# Designing a helical minibinder against a bacterial DUF3768 protein

The target, a bacterial DUF3768 domain-containing protein: MTKRNTKLIAQQNDLFRQNYGDTNAQKETGIQGQYCITPGISEMPILEQFKITMAVRNFNNFNKDNDPYGEHDMGSFKHNAESIFWKIDCYDLNYEYGSEDPSDLSKTRRVLTVMCAHEY

The starting binder, 63 residues long: SLSPAEKSRMQNERMYRRAKEDIKALEGYLKQGGITEAERKYAKQLLVQKKAMKKRTAAILAQ

Predicted structure:
């Protein structure tokens, strides 16, 4: 049983988020997964979706209150007075169960989801 | 009431039209001056995705 490597998990989560939508970056880093948006986001005009997902890529407002375990796996921000929520879930290779060790890229697939807060 | 095939065709028609709108908006955005290199790269990635969606839905609708 290996110990959880919180700093590495946070670095991997940051890279996955900062490379939102970039499939070449997944190959280069080995941090693989999927990027999803909910209906509340997908129904917006594409340039609003672009602004929101750029804000997700650039998110850096982690602190003890919103990220107490330091894994950088969720956050929220305001866009045009609406609260936007994002999260990263770490799964096994078949997206069936949680990863045994999120920092082990050979066993892990990530899903980053962006949603309106009222959809959570 | 619509059959499953008719519902599927209507969905693909909506997706095709939406992809065309999105492509136009993204192309207009990319013509602006003053956008950062990161914004340009990401907008181009979205544009590639929307063009693929347009092509896929056009092929389905042509059947």
């Amino acid at each position: 049983m290996t110990k959880r490597n919180t700093k590495l998990i946070a670095q991997q989560n940051d890279l996955f988020r900062q490379n939102y939508g970039d499939t070449n970056a997944q190959k280069e880093t080995g941090i693989q997964g999927q990027y999803c948006i909910t209906p509340g986001i997908s129904e917006m005009p594409i340039l609003e979706q672009f602004k929101i997902t750029m804000a997700v890529r650039n998110f850096n407002n982690f602190n003890k209150d919103n990220d107490p375990y330091g894994e950088h796996d969720m956050g929220s921000f305001k866009h045009n007075a609406e609260s936007i929520f994002w999260k990263i879930d770490c799964y096994d290779l078949n997206y069936e169960y949680g990863s045994e060790d999120p920092s082990d890229l050979s066993k892990t697939r990530r899903v980053l989801t962006v949603m309106c807060a009222h959809e959570y | 009431s619509l059959s499953p095939a008719e519902k599927s065709r209507m969905q693909n028609e909506r997706m095709y039209r939406r992809a065309k709108e999105d492509i136009k908006a993204l192309e207009g955005y990319l013509k602006q001056g003053g956008i950062t290199e990161a914004e340009r790269k990401y907008a181009k990635q979205l544009l590639v995705q929307k063009k693929a969606m347009k092509k896929r839905t056009a092929a389905i609708l042509a059947q």

The site centered on a helical face of the target where I46, L47, F50 and M54 formed a hydrophobic strip, bordered by T53 and R57. Beside it lay a target loop carrying Y20, G21 and D22. The binder's first helix covered the I46 and L47 end of the strip, while its second helix ran across F50 and reached the loop.

All structures and outcomes here were computed by a model, and no binding was measured. A script chose the edits, making each variant from the current lead, the best design up to that point.

## The second helix around target F50

The first variant changed Y to I at position 42, in the binder's second helix. The tyrosine had rested against target Y20, F50, T53, M54 and R57, with a hydrogen bond to T53. The edit was predicted to stabilize the complex, and this variant became the current lead. I42 kept target F50, M54 and R57 and met G21 and D22, while binder Q45 gained hydrogen bonds to target T23. The smaller side chain may have let the helix settle closer to the loop.

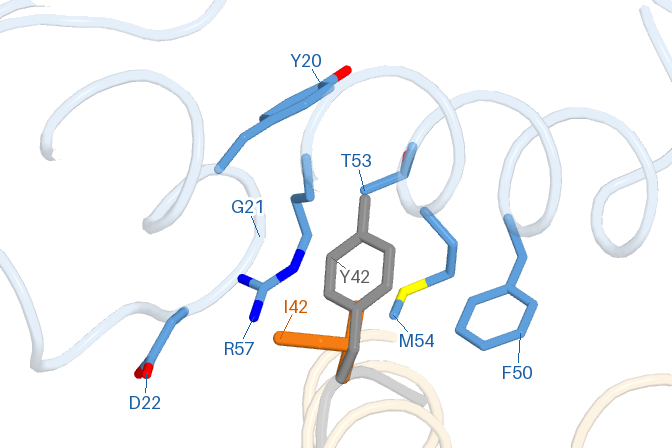
Y to I at binder position 42, with the old side chain gray, the new one orange and target residues blue, including Y20, F50, M54 and R57. Dashes in these pictures mark polar contacts in a single prediction; the text follows the consensus of the predictions, so the two can differ.

Next came E to N at position 39, one turn earlier, where the glutamate lay against target F50 and M54. By the model, this variant was less likely to bind. N39 touched only F50, so shorter reach, loss of the negative charge, or both could have been responsible.

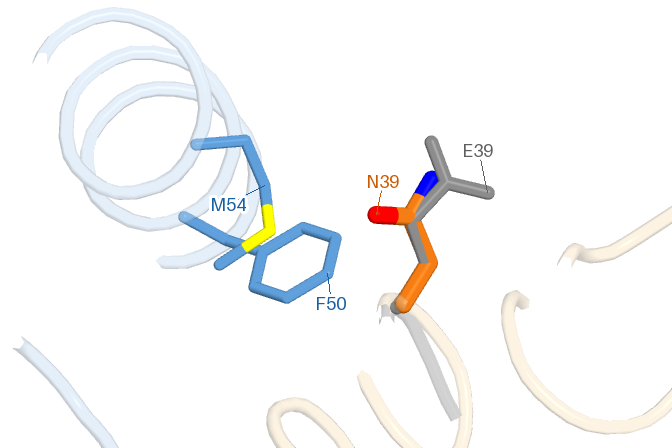
E to N at binder position 39, beside target F50 and M54.

Another variant paired D to A at position 22, in the first helix, with E to D at position 39. Binder D22 had touched target I46, and E39 had spanned target F50 and M54. The pair was predicted to destabilize the complex. A22 still met I46, but D39 lost M54, and a new salt bridge between binder R14 and target E43 did not compensate. Charge without length may be insufficient at 39, although the alanine could have shared the blame.

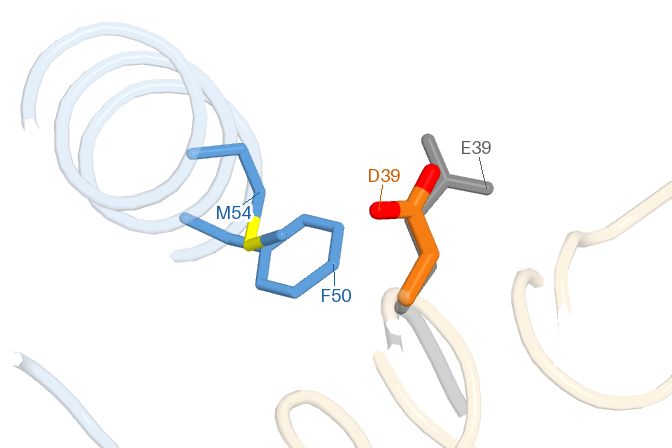
E to D at binder position 39, with target F50 and M54.

L to V at position 46 shortened a second-helix side chain that leaned on target F50. The model found binding less likely. The valine no longer reached F50 and only grazed target I46, which suggested a loss of hydrophobic cover over the aromatic ring.

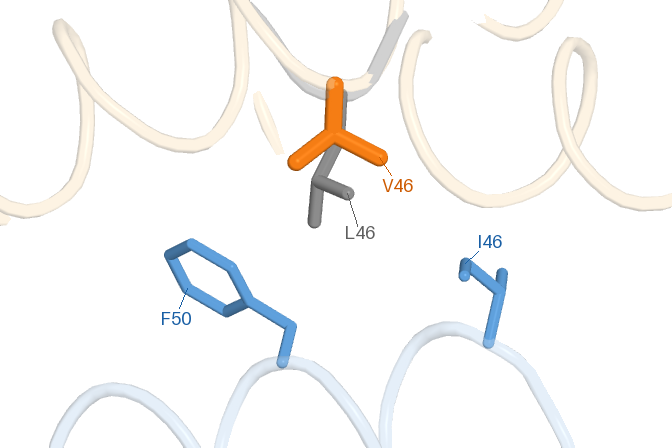
L to V at binder position 46, near target I46 and F50.

## Where the second helix meets the target loop

I to Y at position 42 was combined with Q to S at position 45. I42 had bridged the target's loop and helical face, and Q45 had hydrogen-bonded to target D22 and T23. This variant was less likely to bind than the current lead, by the model. The tyrosine recovered target Y20 and its bond to T53 but gave up G21, D22 and R57, while S45 made no lasting contact. A looser hold on the loop was a plausible cause, with either edit contributing.

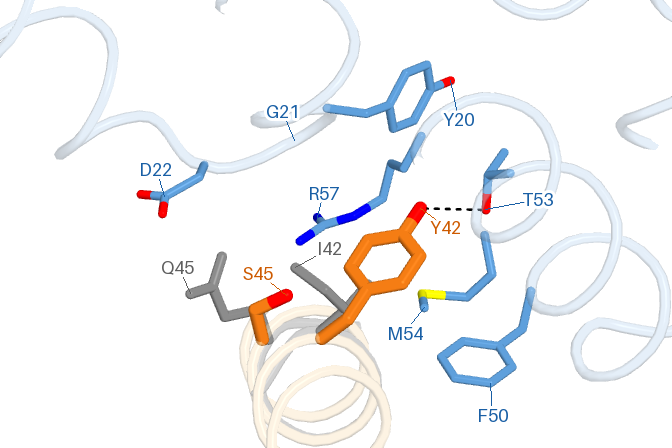
I to Y at binder position 42 and Q to S at 45, with target residues including Y20, D22, F50 and T53.

The next variant carried K to D at position 41 and I to M at position 42. K41 had formed a salt bridge with target D22, a residue that I42 also touched. The prediction was a strongly destabilized complex. D41 had no stable partner, M42 kept only target F50, M54 and R57, and binder Q45 lost its bonds to target D22 and the T23 backbone. Repulsion between the two aspartates may have pushed the loop away, though the methionine's effect was not separated.

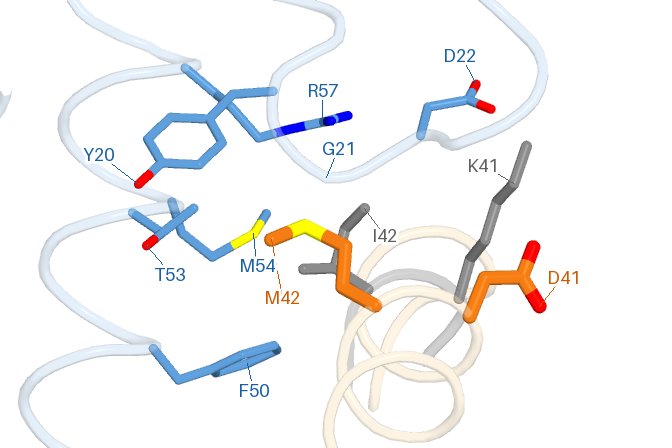
K to D at binder position 41 and I to M at 42, with target residues including D22, F50, M54 and R57.

Q to I at position 45 came with K to A at position 55. Q45 had bonded to target D22 and T23, whereas K55, farther along the second helix, had no persistent contact. Together the edits made binding more likely, by the model, and both were carried into the current lead. I45 lay against target G21, A55 stayed clear of the target, and binder I42 traded target G21 and D22 for T53. Nonpolar packing against the glycine may have served better than exposed hydrogen bonds, which compete with water. Alanine could also have favored the helix, so neither edit could be credited alone.

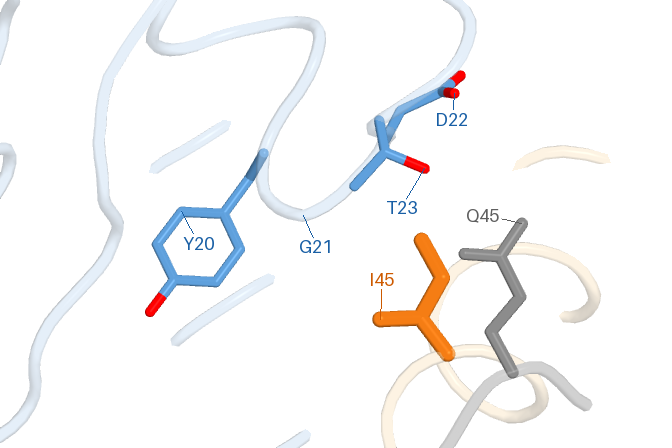
Q to I at binder position 45, beside target Y20, G21, D22 and T23.

## Along the strip and its loop edge

I to L at position 42 was tried alongside K to E at position 44. I42 now contacted target F50, T53, M54 and R57, and K44 had no regular partner on the target. Predicted stability was essentially unchanged, so the current lead stayed. L42 kept all but R57, E44 remained out of contact, and binder I45 picked up target D22. The site appeared to accept a similar aliphatic side chain at 42, at least in this pairing.

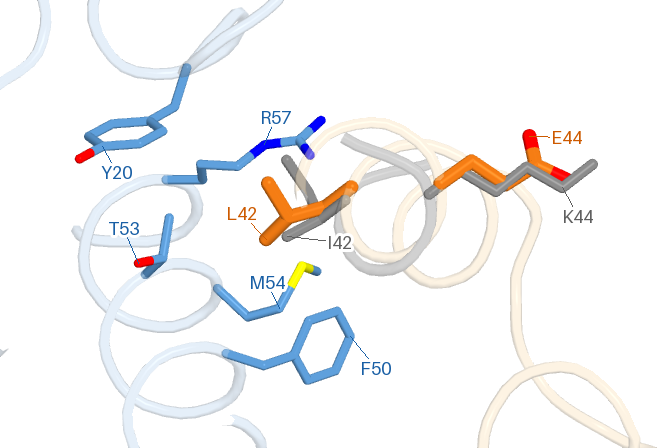
I to L at binder position 42 and K to E at 44, with target Y20, F50, T53, M54 and R57.

E to W at position 39 replaced the glutamate lying on target F50 and M54 with an aromatic residue. The model made this variant far less likely to bind. It gave no reliable bound arrangement, so there were no new contacts to interpret. Crowding by the large ring and loss of charge were both possible causes.

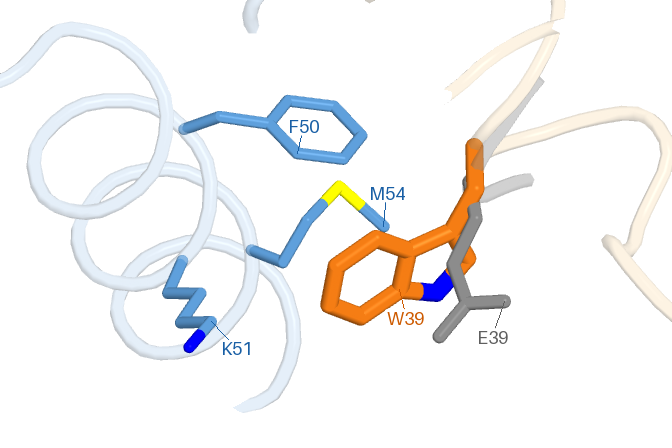
E to W at binder position 39, near target F50, K51 and M54.

E to S at position 39 was then joined by I to L at position 45. E39 had touched target F50 and M54, and I45 had touched target G21. These edits were predicted to destabilize the complex. S39 only brushed the glutamate's partners, L45 moved to target D22, and binder I42 shifted from target T53 toward the loop. Serine was probably too short, but the leucine may also have mattered.

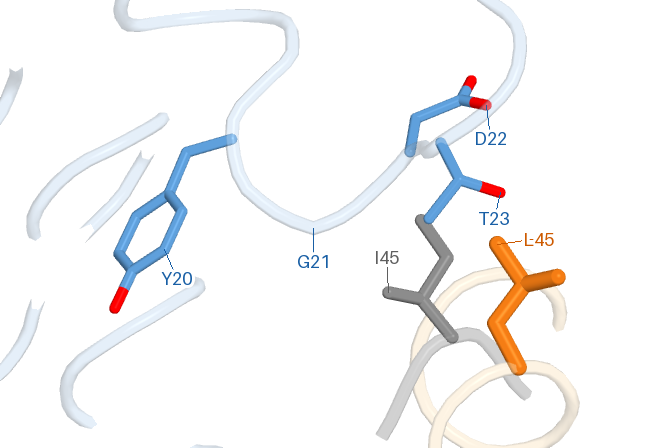
I to L at binder position 45, beside target Y20, G21, D22 and T23.

K to S at position 41 changed the lysine that lay against target D22 and formed a salt bridge with it. Binding became less likely, by the model. S41 found no lasting partner, binder I45 lost target G21, and binder I42 exchanged target T53 for G21. Because this edit came alone, it gave more direct support to the idea that the charge pair anchored the helix to the loop.

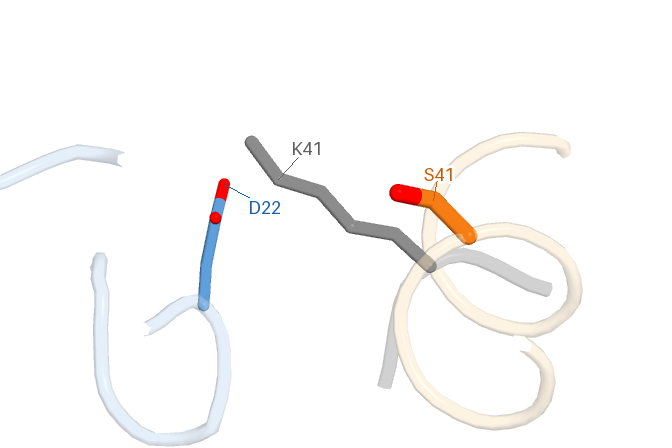
K to S at binder position 41, with target D22.

A to V at position 38 enlarged a second-helix residue that only skimmed target M54 and R57. The variant was about as likely to bind as the current lead, by the model, and was not kept. Valine reached those residues just as faintly, although binder I42 and I45 rearranged their contacts around the loop. Position 38 seemed too peripheral for this modest added bulk to matter.

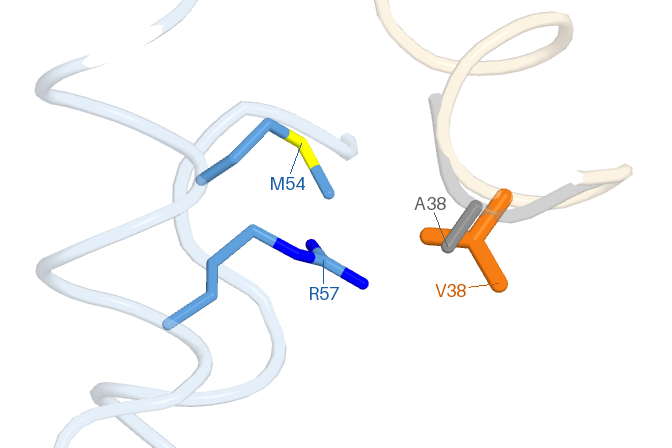
A to V at binder position 38, near target M54 and R57.

The following variant combined E to K at position 39 with I to L at position 42. Both old residues had touched target F50 and M54, and I42 also met T53 and R57. A large destabilization was predicted. K39 retained both partners and L42 lost only R57, so the contacts explained little. Since the same leucine had been tolerated alongside E44, the charge reversal at 39 was the likelier cause.

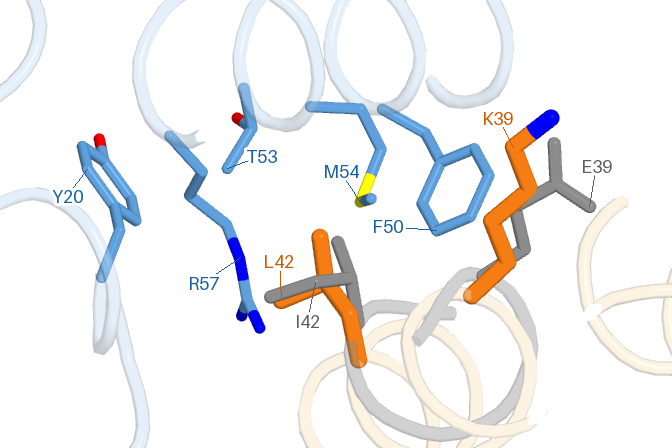
E to K at binder position 39 and I to L at 42, with target Y20, F50, T53, M54 and R57.

## The helical face from target I46 to M54

L to F at position 46 put an aromatic ring where leucine had met target F50. The predicted likelihood of binding hardly moved, and the leucine was retained. F46 reached target I46, F50 and T53, but binder I42 lost T53 and binder I45 moved from target G21 to D22. The ring's broader packing may have been offset by what its neighbors gave up.

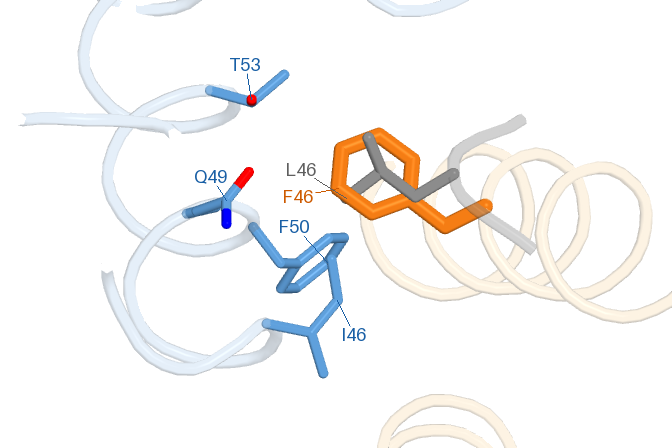
L to F at binder position 46, with target I46, Q49, F50 and T53.

E to M at position 39 exchanged the glutamate on target F50 and M54 for an uncharged side chain of similar length. By the model, the variant was less likely to bind. M39 held only F50, and binder I42 slid from target T53 toward G21 and D22. Length alone apparently did not replace glutamate. The variants at 39 together suggested a need for both reach and negative charge, although no salt bridge was seen there.

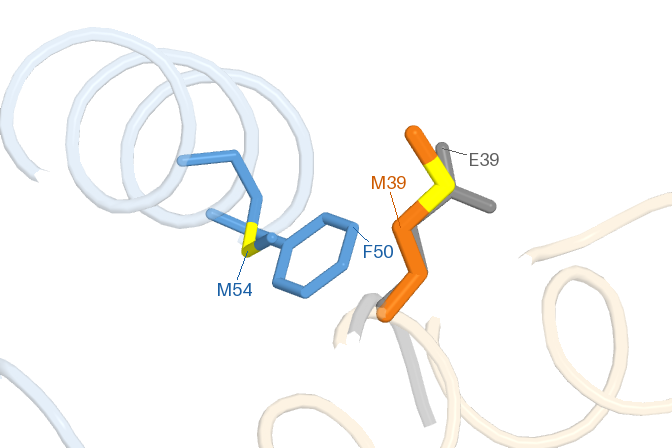
E to M at binder position 39, beside target F50 and M54.

K to Y at position 50 altered a second-helix residue resting on target I46. The edit was predicted to destabilize the complex. Y50 still touched I46, while binder I42 lost target T53, binder I45 lost target G21, and both moved onto target D22. The rigid ring may have nudged the helix, but similar shifts had cost nothing with valine at 38, so the contacts left this result unexplained.

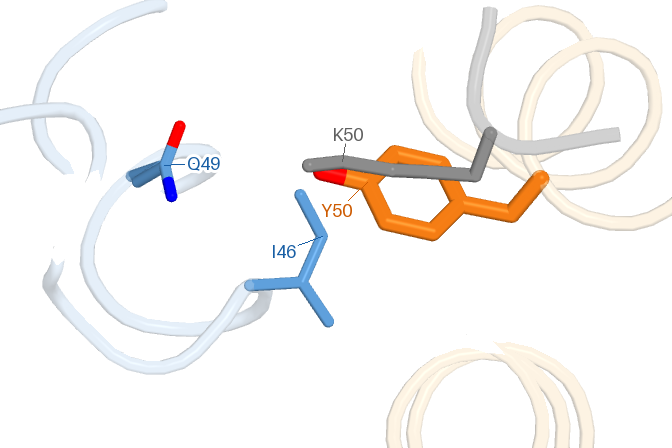
K to Y at binder position 50, near target I46 and Q49.

## The whole interface

The best design carried Y to I at position 42, Q to I at position 45 and K to A at position 55. By the model, it was far more likely to bind than the starting binder, and its interface was predicted with confidence.

Its sequence: SLSPAEKSRMQNERMYRRAKEDIKALEGYLKQGGITEAERKIAKILLVQKKAMKARTAAILAQ

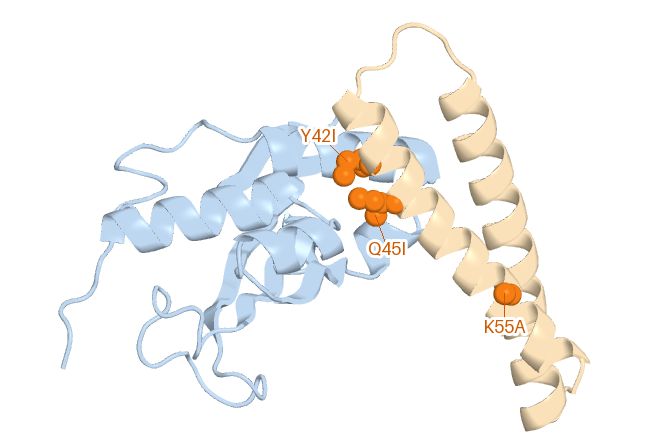
The final complex, with the target pale blue, the binder pale orange and the side chains that differ from the start as orange spheres.

The predictions favored a binder that surrounded target F50 with nonpolar side chains and held the neighboring loop through a charge pair. On the binder, that meant isoleucine over tyrosine at 42, a residue with at least leucine's reach at 46, and lysine at 41 facing target D22. Glutamate at 39 was preferred to every replacement tried, and lysine at 50 to tyrosine. Isoleucine at 45, against target G21, was favored together with alanine at 55.

The first helix completed the interface, with binder R18 hydrogen-bonding to the backbone of target S42 and M44, and binder D22, A25, L26 and Y29 covering target I46, L47 and F50. Binder A43, in the second helix, also lay on F50. None of these was edited alone, so their preferences remained open.

The predictions argued most strongly against tryptophan at 39 and, on the evidence of paired edits, against lysine at 39 or aspartate at 41. Extra bulk at 38 or 46 brought no predicted gain, even where the new side chain touched more of the target.